A nanobody against a DUF4406 domain protein

The surface our nanobody covers is a largely helical patch on the DUF4406 domain-containing protein of Treponema pectinovorum, where phenylalanines and valines lie among glutamines and glutamates. Every structure and binding outcome here is a computed prediction, with no measurement behind it.

The target: MKIYIAGKISGNPCYKDDFNLAEKELTALGHSVMNPAWLKDGREFSWKDYMTASRGMQEVCDAVFFIEGWQTSKGAQKEFVFAVESEQKIFFNIHEVPQCTPNEKTAG

The starting nanobody: QVQLQESGGGLVQAGGSLRLSCAASGSGSIILYMGWYRQAPGKEREQVAGIIRSGGTFYADSVKGRFTISRDNDTVYLQMNSLKPEDTAVYYCAAFVRREERGTVTPRYWGQGTQVTVSS

The predicted pose of the binder on its target:
């Protein structure tokens, strides 16, 4: 599956570590990932700009993986509603996510 | 295991108002999101409004500024003002609940629907 990673960014100083760990775990299960933590910090970019950019990442995915704590984040809340209304699959922990094999990128 | 009871539908003239209610019940479930949806004859079911447990609200563009969703505990309300004939539909309440179950996504539960008819 194509999986978008969602979670709390504002007020979470370790968010890149959390998002990158989720990416590693999902990739190990054979999925392709869209990770908004790839977007670099830029002084002139607003929160709205990052939400606009990350919406494109989410829209191309089949599913969304929500990192614990997402419920207190306005951005993640918007992503949750989009996932529900777009009928994307929703996962809250790695044990809910099925194995996806084979992955041709790793078979090389 | 989550039951949704809808009420408040009916017939109203254009420009009028109507208030829908949806009471959720069920043991041990945490409701993350409740929403109102509608389906007119021959059309696909569409989102109208939604509310997250933490209070965030969301609206379809077609109803923004006219409809208001609110929550009191496990009861969700939809205040519908300035109603138009195109708002005529069966309105459904849905709840999206957290489950602790391996290999599955969290399910959405639906109410039975309530008819809203707006006459010109």
């Amino acid at each position: 599956m194509k999986i978008y990673i969602a979670g709390k960014i504002s007020g979470n100083p370790c968010y890149k570590d959390d998002f990158n760990l989720a990416e590693k775990e999902l990739t190990a299960l054979g999925h392709s990932v869209m990770n908004p933590a790839w977007l670099k910090d830029g002084r002139e970019f607003s929160w709205k700009d990052y939400m606009t950019a990350s919406r494109g990442m989410q829209e191309v995915c089949d599913a969304v993986f929500f990192i614990e704590g997402w419920q207190t984040s306005k951005g993640a809340q918007k992503e949750f509603v989009f996932a529900v209304e777009s009928e994307q699959k929703i996962f809250f922990n790695i044990h809910e996510v099925p194995q996806c094999t084979p992955n041709e990128k790793t078979a090389g | 295991q989550v039951q949704l009871q809808e009420s408040g539908g009916g017939l109203v003239q254009a420009g009028g108002s109507l208030r829908l209610s949806c009471a959720a019940s069920g043991s041990g479930s945490i409701i993350l999101y409740m929403g109102w949806y509608r389906q007119a004859p021959g059309k696909e079911r569409e989102q109208v409004a939604g509310i997250i447990r933490s209070g965030g609200t969301f609206y379809a563009d077609s109803v923004k500024g006219r409809f208001t969703i609110s929550r009191d505990n496990d009861t969700v309300y939809l205040q519908m003002n300035s109603l138009k004939p195109e708002d005529t539909a069966v309105y459904y309440c849905a709840a999206f609940v957290r489950r602790e179950e391996r290999g599955t996504v969290t399910p959405r539960y639906w109410g039975q629907g309530t008819q809203v008819t707006v006459s010109s």

Numbering is sequential along each chain, without an antibody scheme. At the outset, the binder's Leu32, Tyr33 and Phe96 share the target's hydrophobic Phe80, Val81, Val84 and Phe92. Its Ile52 and Phe58 lie against the target's Gln77 and Val81, and framework Tyr37 hydrogen-bonds to the target's Glu85. We edit only the binder, and compare each mutant with the best design so far, the incumbent.

1. With Phe58 to Asn, Phe96 to His and Arg108 to Leu, this binder is predicted to grip the target worse. Phe58, in CDR2, rests on the target's Gln77, Lys78 and Val81, and Phe96, in CDR3, on its Val84. The mutant has no reliable placement. Making both rings polar may cost hydrophobic contact, though we cannot separate the edits.

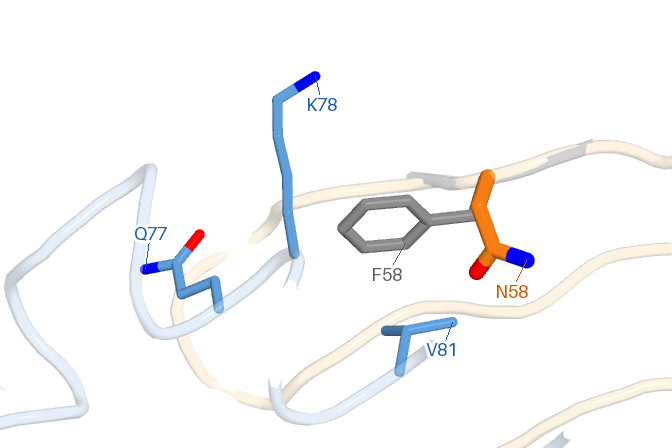
Phe58 to Asn, overlaid on the incumbent's pose by the target's Gln77, Lys78 and Val81, with the old side chain gray, the new orange and target residues blue. Dashes in these pictures mark polar contacts in a single prediction; a bond that most other predictions lack is treated as absent in the text.

2. If Arg98 to Tyr is made in CDR3, the binder is expected to bind worse. The arginine has no lasting hold on the target, and the mutant cannot be placed with confidence, so the contacts offer no explanation.

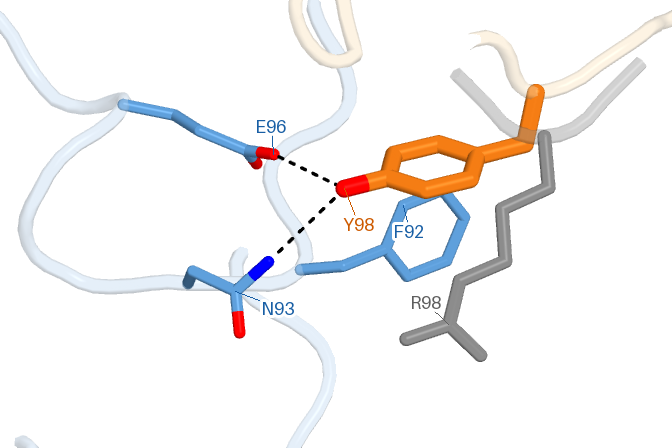
Arg98 to Tyr, near the target's Phe92, Asn93 and Glu96.

3. Incorporating Tyr33 to Phe, Gly103 to Pro and Thr106 to Val reduces predicted affinity. Tyr33, in CDR1, covers the target's Phe80, Val81 and Val84, while the other two only graze the target. The mutant's position is uncertain. Losing a hydroxyl or stiffening CDR3 with proline could each matter.

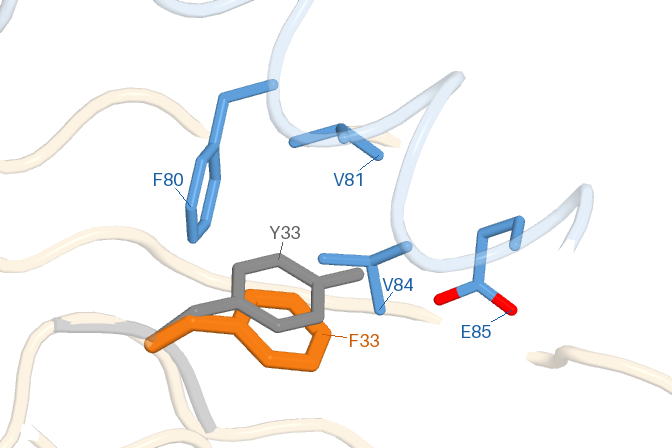
Tyr33 to Phe, overlaid on the incumbent's pose by the target's Phe80, Val81, Val84 and Glu85.

4. With Thr106 to Val alone, the modelled grip is about the same, and the incumbent stays. A faint touch on the target's Ile90 disappears, as does binder Val105's contact with the target's Lys89. Neither seems important, and the previous loss probably needed more than this edit.

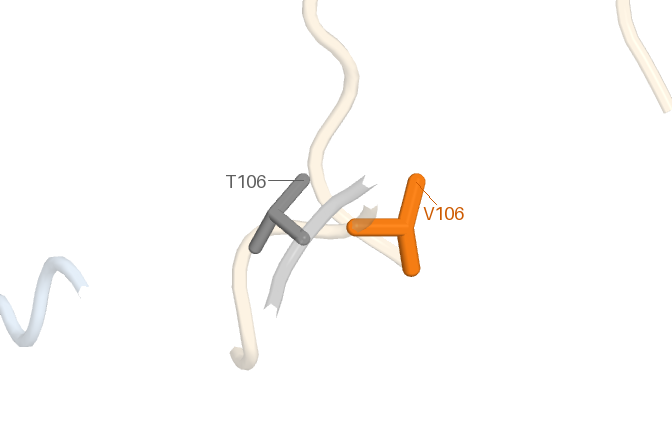
Thr106 to Val, with the old binder overlaid on the new pose and no target residue close enough to draw.

5. If we make Ile52 to Asn, Phe58 to Gln and Gly103 to Asn, predicted binding is worse. Ile52 and Phe58 both lean on the target's Gln77 and Val81, and no convincing pose survives. Amides are plausibly poor partners for that valine, although the glycine changes too.

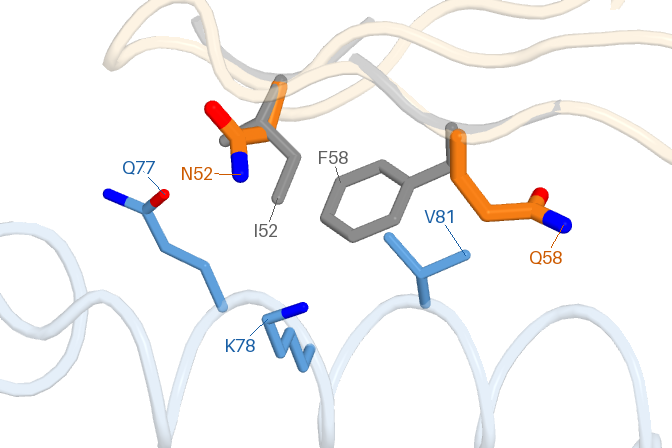
Phe58 to Gln and Ile52 to Asn, overlaid on the incumbent's pose by the target's Gln77, Lys78 and Val81.

6. Incorporating Leu32 to Ala, Phe96 to Asp and Arg108 to Tyr is expected to reduce affinity. We get no dependable complex, but alanine would struggle to replace leucine on the target's Phe80 and Phe92. Aspartate would also put a charge against its Val84, on an already acidic face.

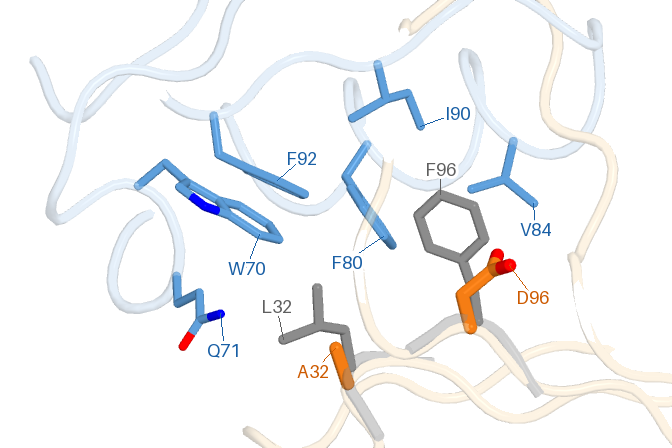
Leu32 to Ala and Phe96 to Asp, overlaid on the incumbent's pose by the target's Phe80, Val84 and Phe92.

7. With Arg108 to Ile, the binder is predicted to hold on less well. This CDR3 arginine only brushes the target's Val84, Glu85 and Glu87, yet replacing it leaves the pose unresolved. Perhaps its positive charge complements those glutamates, which would fit the mutants carrying leucine and tyrosine here too.

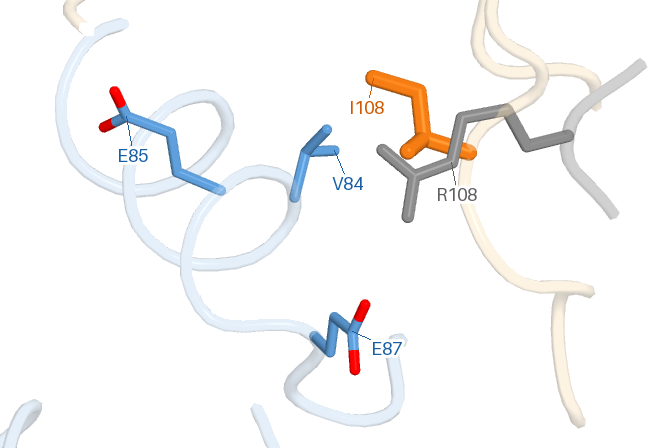
Arg108 to Ile, beside the target's Val84, Glu85 and Glu87.

8. If Ser54 to Asp is made in CDR2, the binder is predicted to bind better, and this becomes the incumbent. Serine hydrogen-bonds to the target's Gln77 and the backbone of its Gln71, whereas aspartate just skims Gln71. But the binder's Gly56 backbone now bonds to Gln77, and its Arg108 forms a salt bridge with the target's Glu87. The benefit therefore looks indirect, perhaps a reseating of the binder.

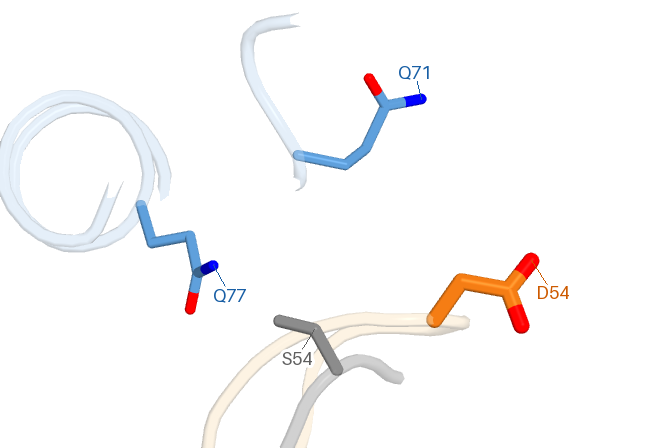
Ser54 to Asp, beside the target's Gln71 and Gln77.

9. Incorporating Arg53 to Glu, Gly56 to Phe and Arg99 to Tyr sharply reduces predicted affinity, leaving no trustworthy pose. Neither arginine has a steady partner, but Gly56 supplies the backbone bond to the target's Gln77. A bulky ring might distort that turn, and losing positive charge may hurt near an acidic surface.

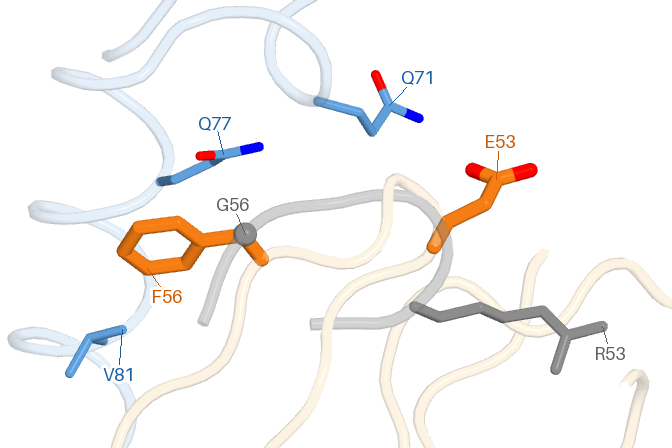
Gly56 to Phe and Arg53 to Glu, near the target's Gln71, Gln77 and Val81.

10. With Ile52 to Val, Gly55 to Arg and Val105 to Pro, the computed grip is far worse. In the incumbent, Ile52 reaches the target's Trp70, Gln77, Phe80 and Val81. The mutant finds no clear seat. Valine may be too short, or the glycine and proline edits may reshape their loops.

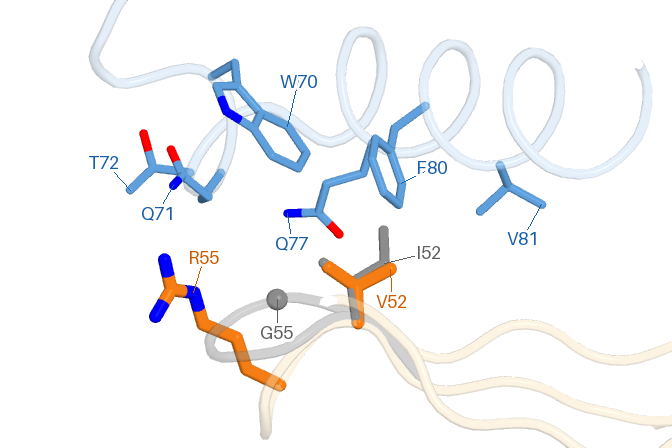
Ile52 to Val and Gly55 to Arg, overlaid on the incumbent's pose by the target's Trp70, Gln71, Gln77, Phe80 and Val81.

11. If we make Tyr33 to Val, Ile52 to Val and Phe96 to Thr, the binder is expected to bind far worse. All three side chains shrink and become, or stay, branched close to the backbone. Together they may leave the target's Phe80, Val81 and Val84 poorly covered, though there is no credible pose to check.

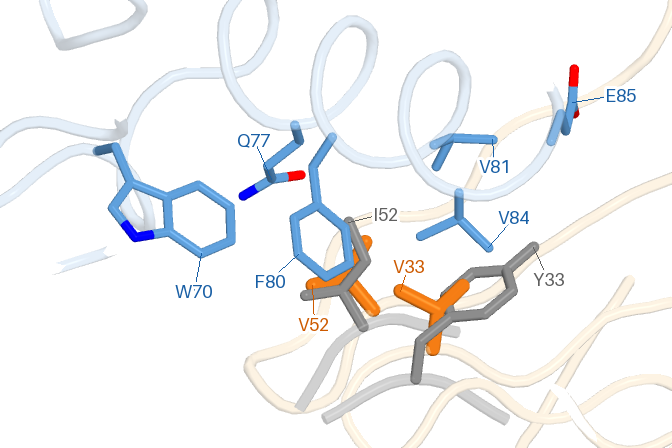
Ile52 to Val and Tyr33 to Val, near the target's Trp70, Phe80, Val81 and Val84.

12. Incorporating Tyr33 to Phe, Phe58 to Tyr and Phe96 to Tyr greatly reduces predicted affinity. The rings that face the target's Val81 and Val84 all stay, and only hydroxyls change, yet the placement becomes unreliable. Burying a hydroxyl without a partner could be costly, but we cannot say which edit matters.

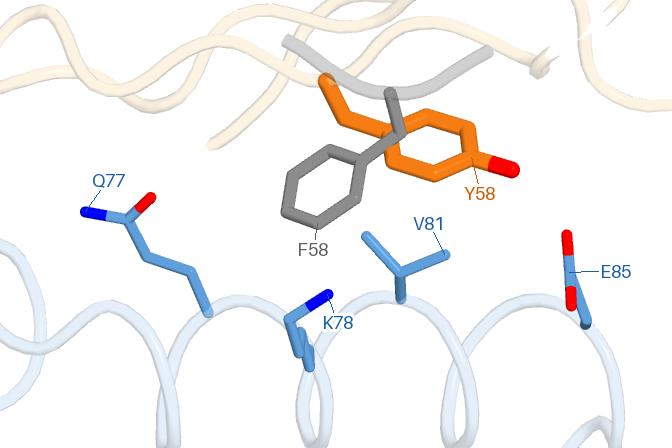
Phe58 to Tyr, beside the target's Gln77, Lys78, Val81 and Glu85.

13. With Tyr33 to Met, Phe96 to Val and Arg98 to Tyr, this binder is predicted to grip far better, and it takes over as incumbent. Met33 keeps the target's Phe80 and Val84 while releasing Val81, and Val96 still meets Val84. Arg98, by now touching the target's Phe92 and salt-bridged to its Glu96, gives way to a tyrosine that lies against both and hydrogen-bonds to Glu96. Meanwhile, binder Ile52 leaves the target's Phe80, and Phe58 leaves its Gln77 and Lys78. Slimmer nonpolar side chains may let the tyrosine settle in. No edit earns sole credit, and since Arg98 to Tyr alone hurt the starting design, context seems to matter.

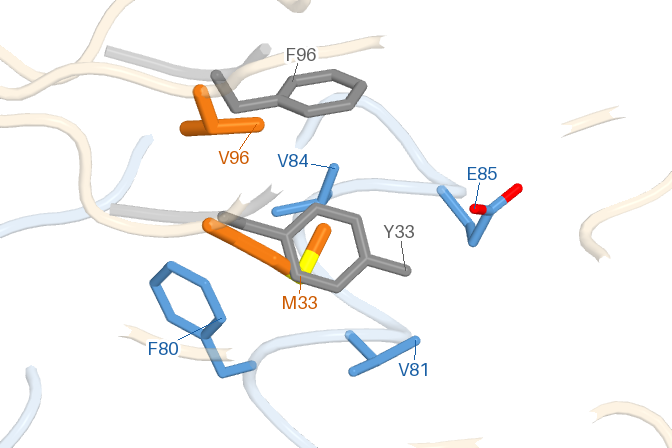
Tyr33 to Met and Phe96 to Val, beside the target's Phe80, Val81, Val84 and Glu85.

14. If Gly103 to His is made in CDR3, modelled binding is worse. Histidine rests against the target's Glu96, which glycine hardly reaches, so added contact does not guarantee improvement. The loop may need glycine's flexibility, consistent with the earlier mutants carrying proline and asparagine.

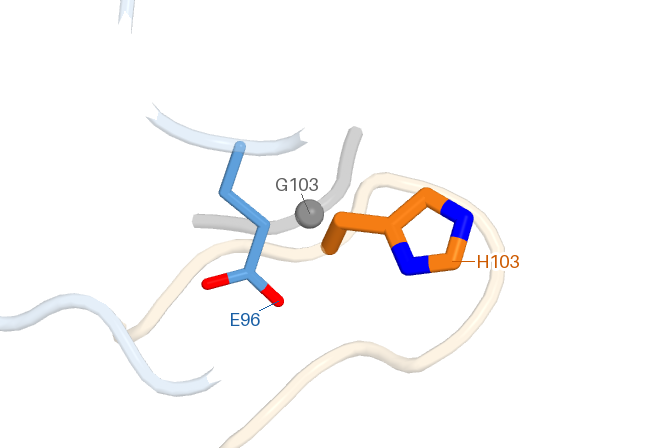
Gly103 to His, beside the target's Glu96.

15. Incorporating Met33 to Leu, Ile52 to Leu and Arg53 to Ile is predicted to reduce affinity. Leu33 keeps methionine's partners, and position 53 remains marginal, but Leu52 trades the target's Trp70 for its Phe80. Binder Asp54 now touches the target's Gln71 and bonds to its Gln77, while Gly56 loses its backbone bond. This rearrangement of CDR2 may be the cost.

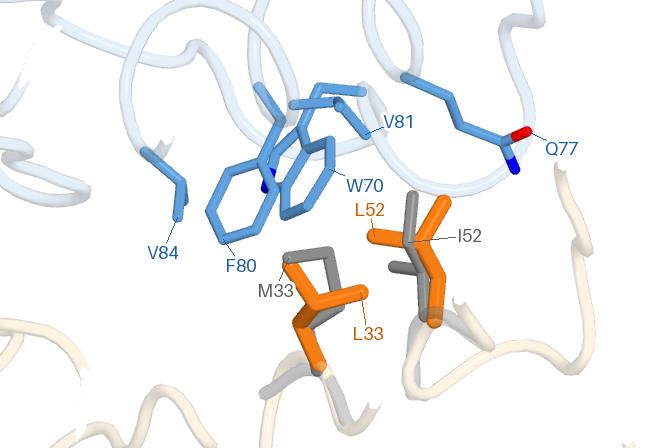
Ile52 to Leu and Met33 to Leu, near the target's Trp70, Gln77, Phe80 and Val84.

16. With Asp54 to Ser, Glu100 to Arg and Thr104 to Asp, the expected grip is worse. Positions 100 and 104 have no persistent contacts before or after. Serine regains its bond to the target's Gln71 backbone, but again the binder's Ile52 leaves the target's Trp70 and its Gly56 lets go of Gln77.

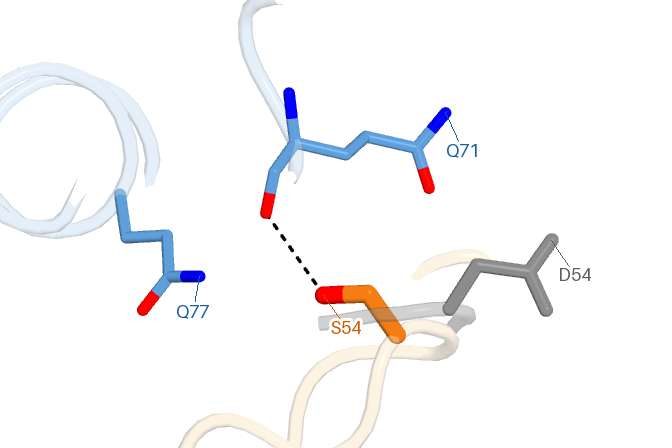
Asp54 to Ser, beside the target's Gln71 and Gln77.

17. If Asp54 to Ser is made alone, the binder is predicted to bind far worse. Serine touches the target's Gln71 and bonds to its backbone, while those same Ile52 and Gly56 contacts vanish. Aspartate thus appears to help by positioning its neighbours. The contacts do not explain why the previous mutant suffers less.

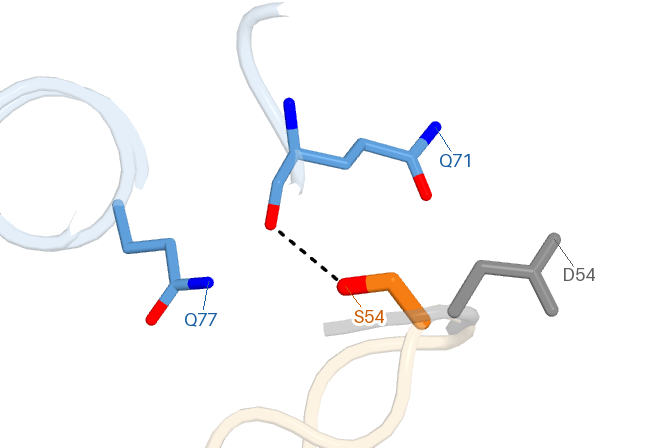
Asp54 to Ser as a single edit, with the target's Gln71 and Gln77.

The best design overall is mutant 13, carrying Tyr33 to Met, Ser54 to Asp, Phe96 to Val and Arg98 to Tyr. It is predicted to bind far better than the start, with moderate confidence in the interface.

Its sequence: QVQLQESGGGLVQAGGSLRLSCAASGSGSIILMMGWYRQAPGKEREQVAGIIRDGGTFYADSVKGRFTISRDNDTVYLQMNSLKPEDTAVYYCAAVVYREERGTVTPRYWGQGTQVTVSS

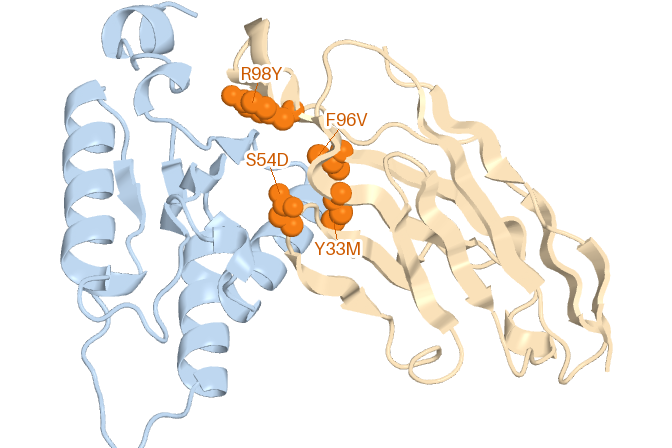
The final complex, with the target pale blue, the binder pale orange and side chains that differ from the start as orange spheres.

So what does this target want? The predictions favor nonpolar side chains over its Phe80, Val84 and Phe92, supplied by the binder's Leu32, Met33 and Val96, with Val105 against the target's Ile90 and Phe92. In that setting, they favor binder Tyr98, offering a ring to Phe92 and a hydrogen bond to Glu96. The target's Glu85 takes a hydrogen bond from Tyr37 and, in the final design, a salt bridge from Arg108. In CDR2, they favor Asp54, with Ile52 on the target's Trp70 and the Gly56 backbone bonded to its Gln77.

They argue against returning binder position 54 to serine, removing the charge at 108, or replacing Gly103. More tentatively, since those edits came in groups, they disfavor polar replacements at 52, 58 and 96 and bulk at Gly55 or Gly56.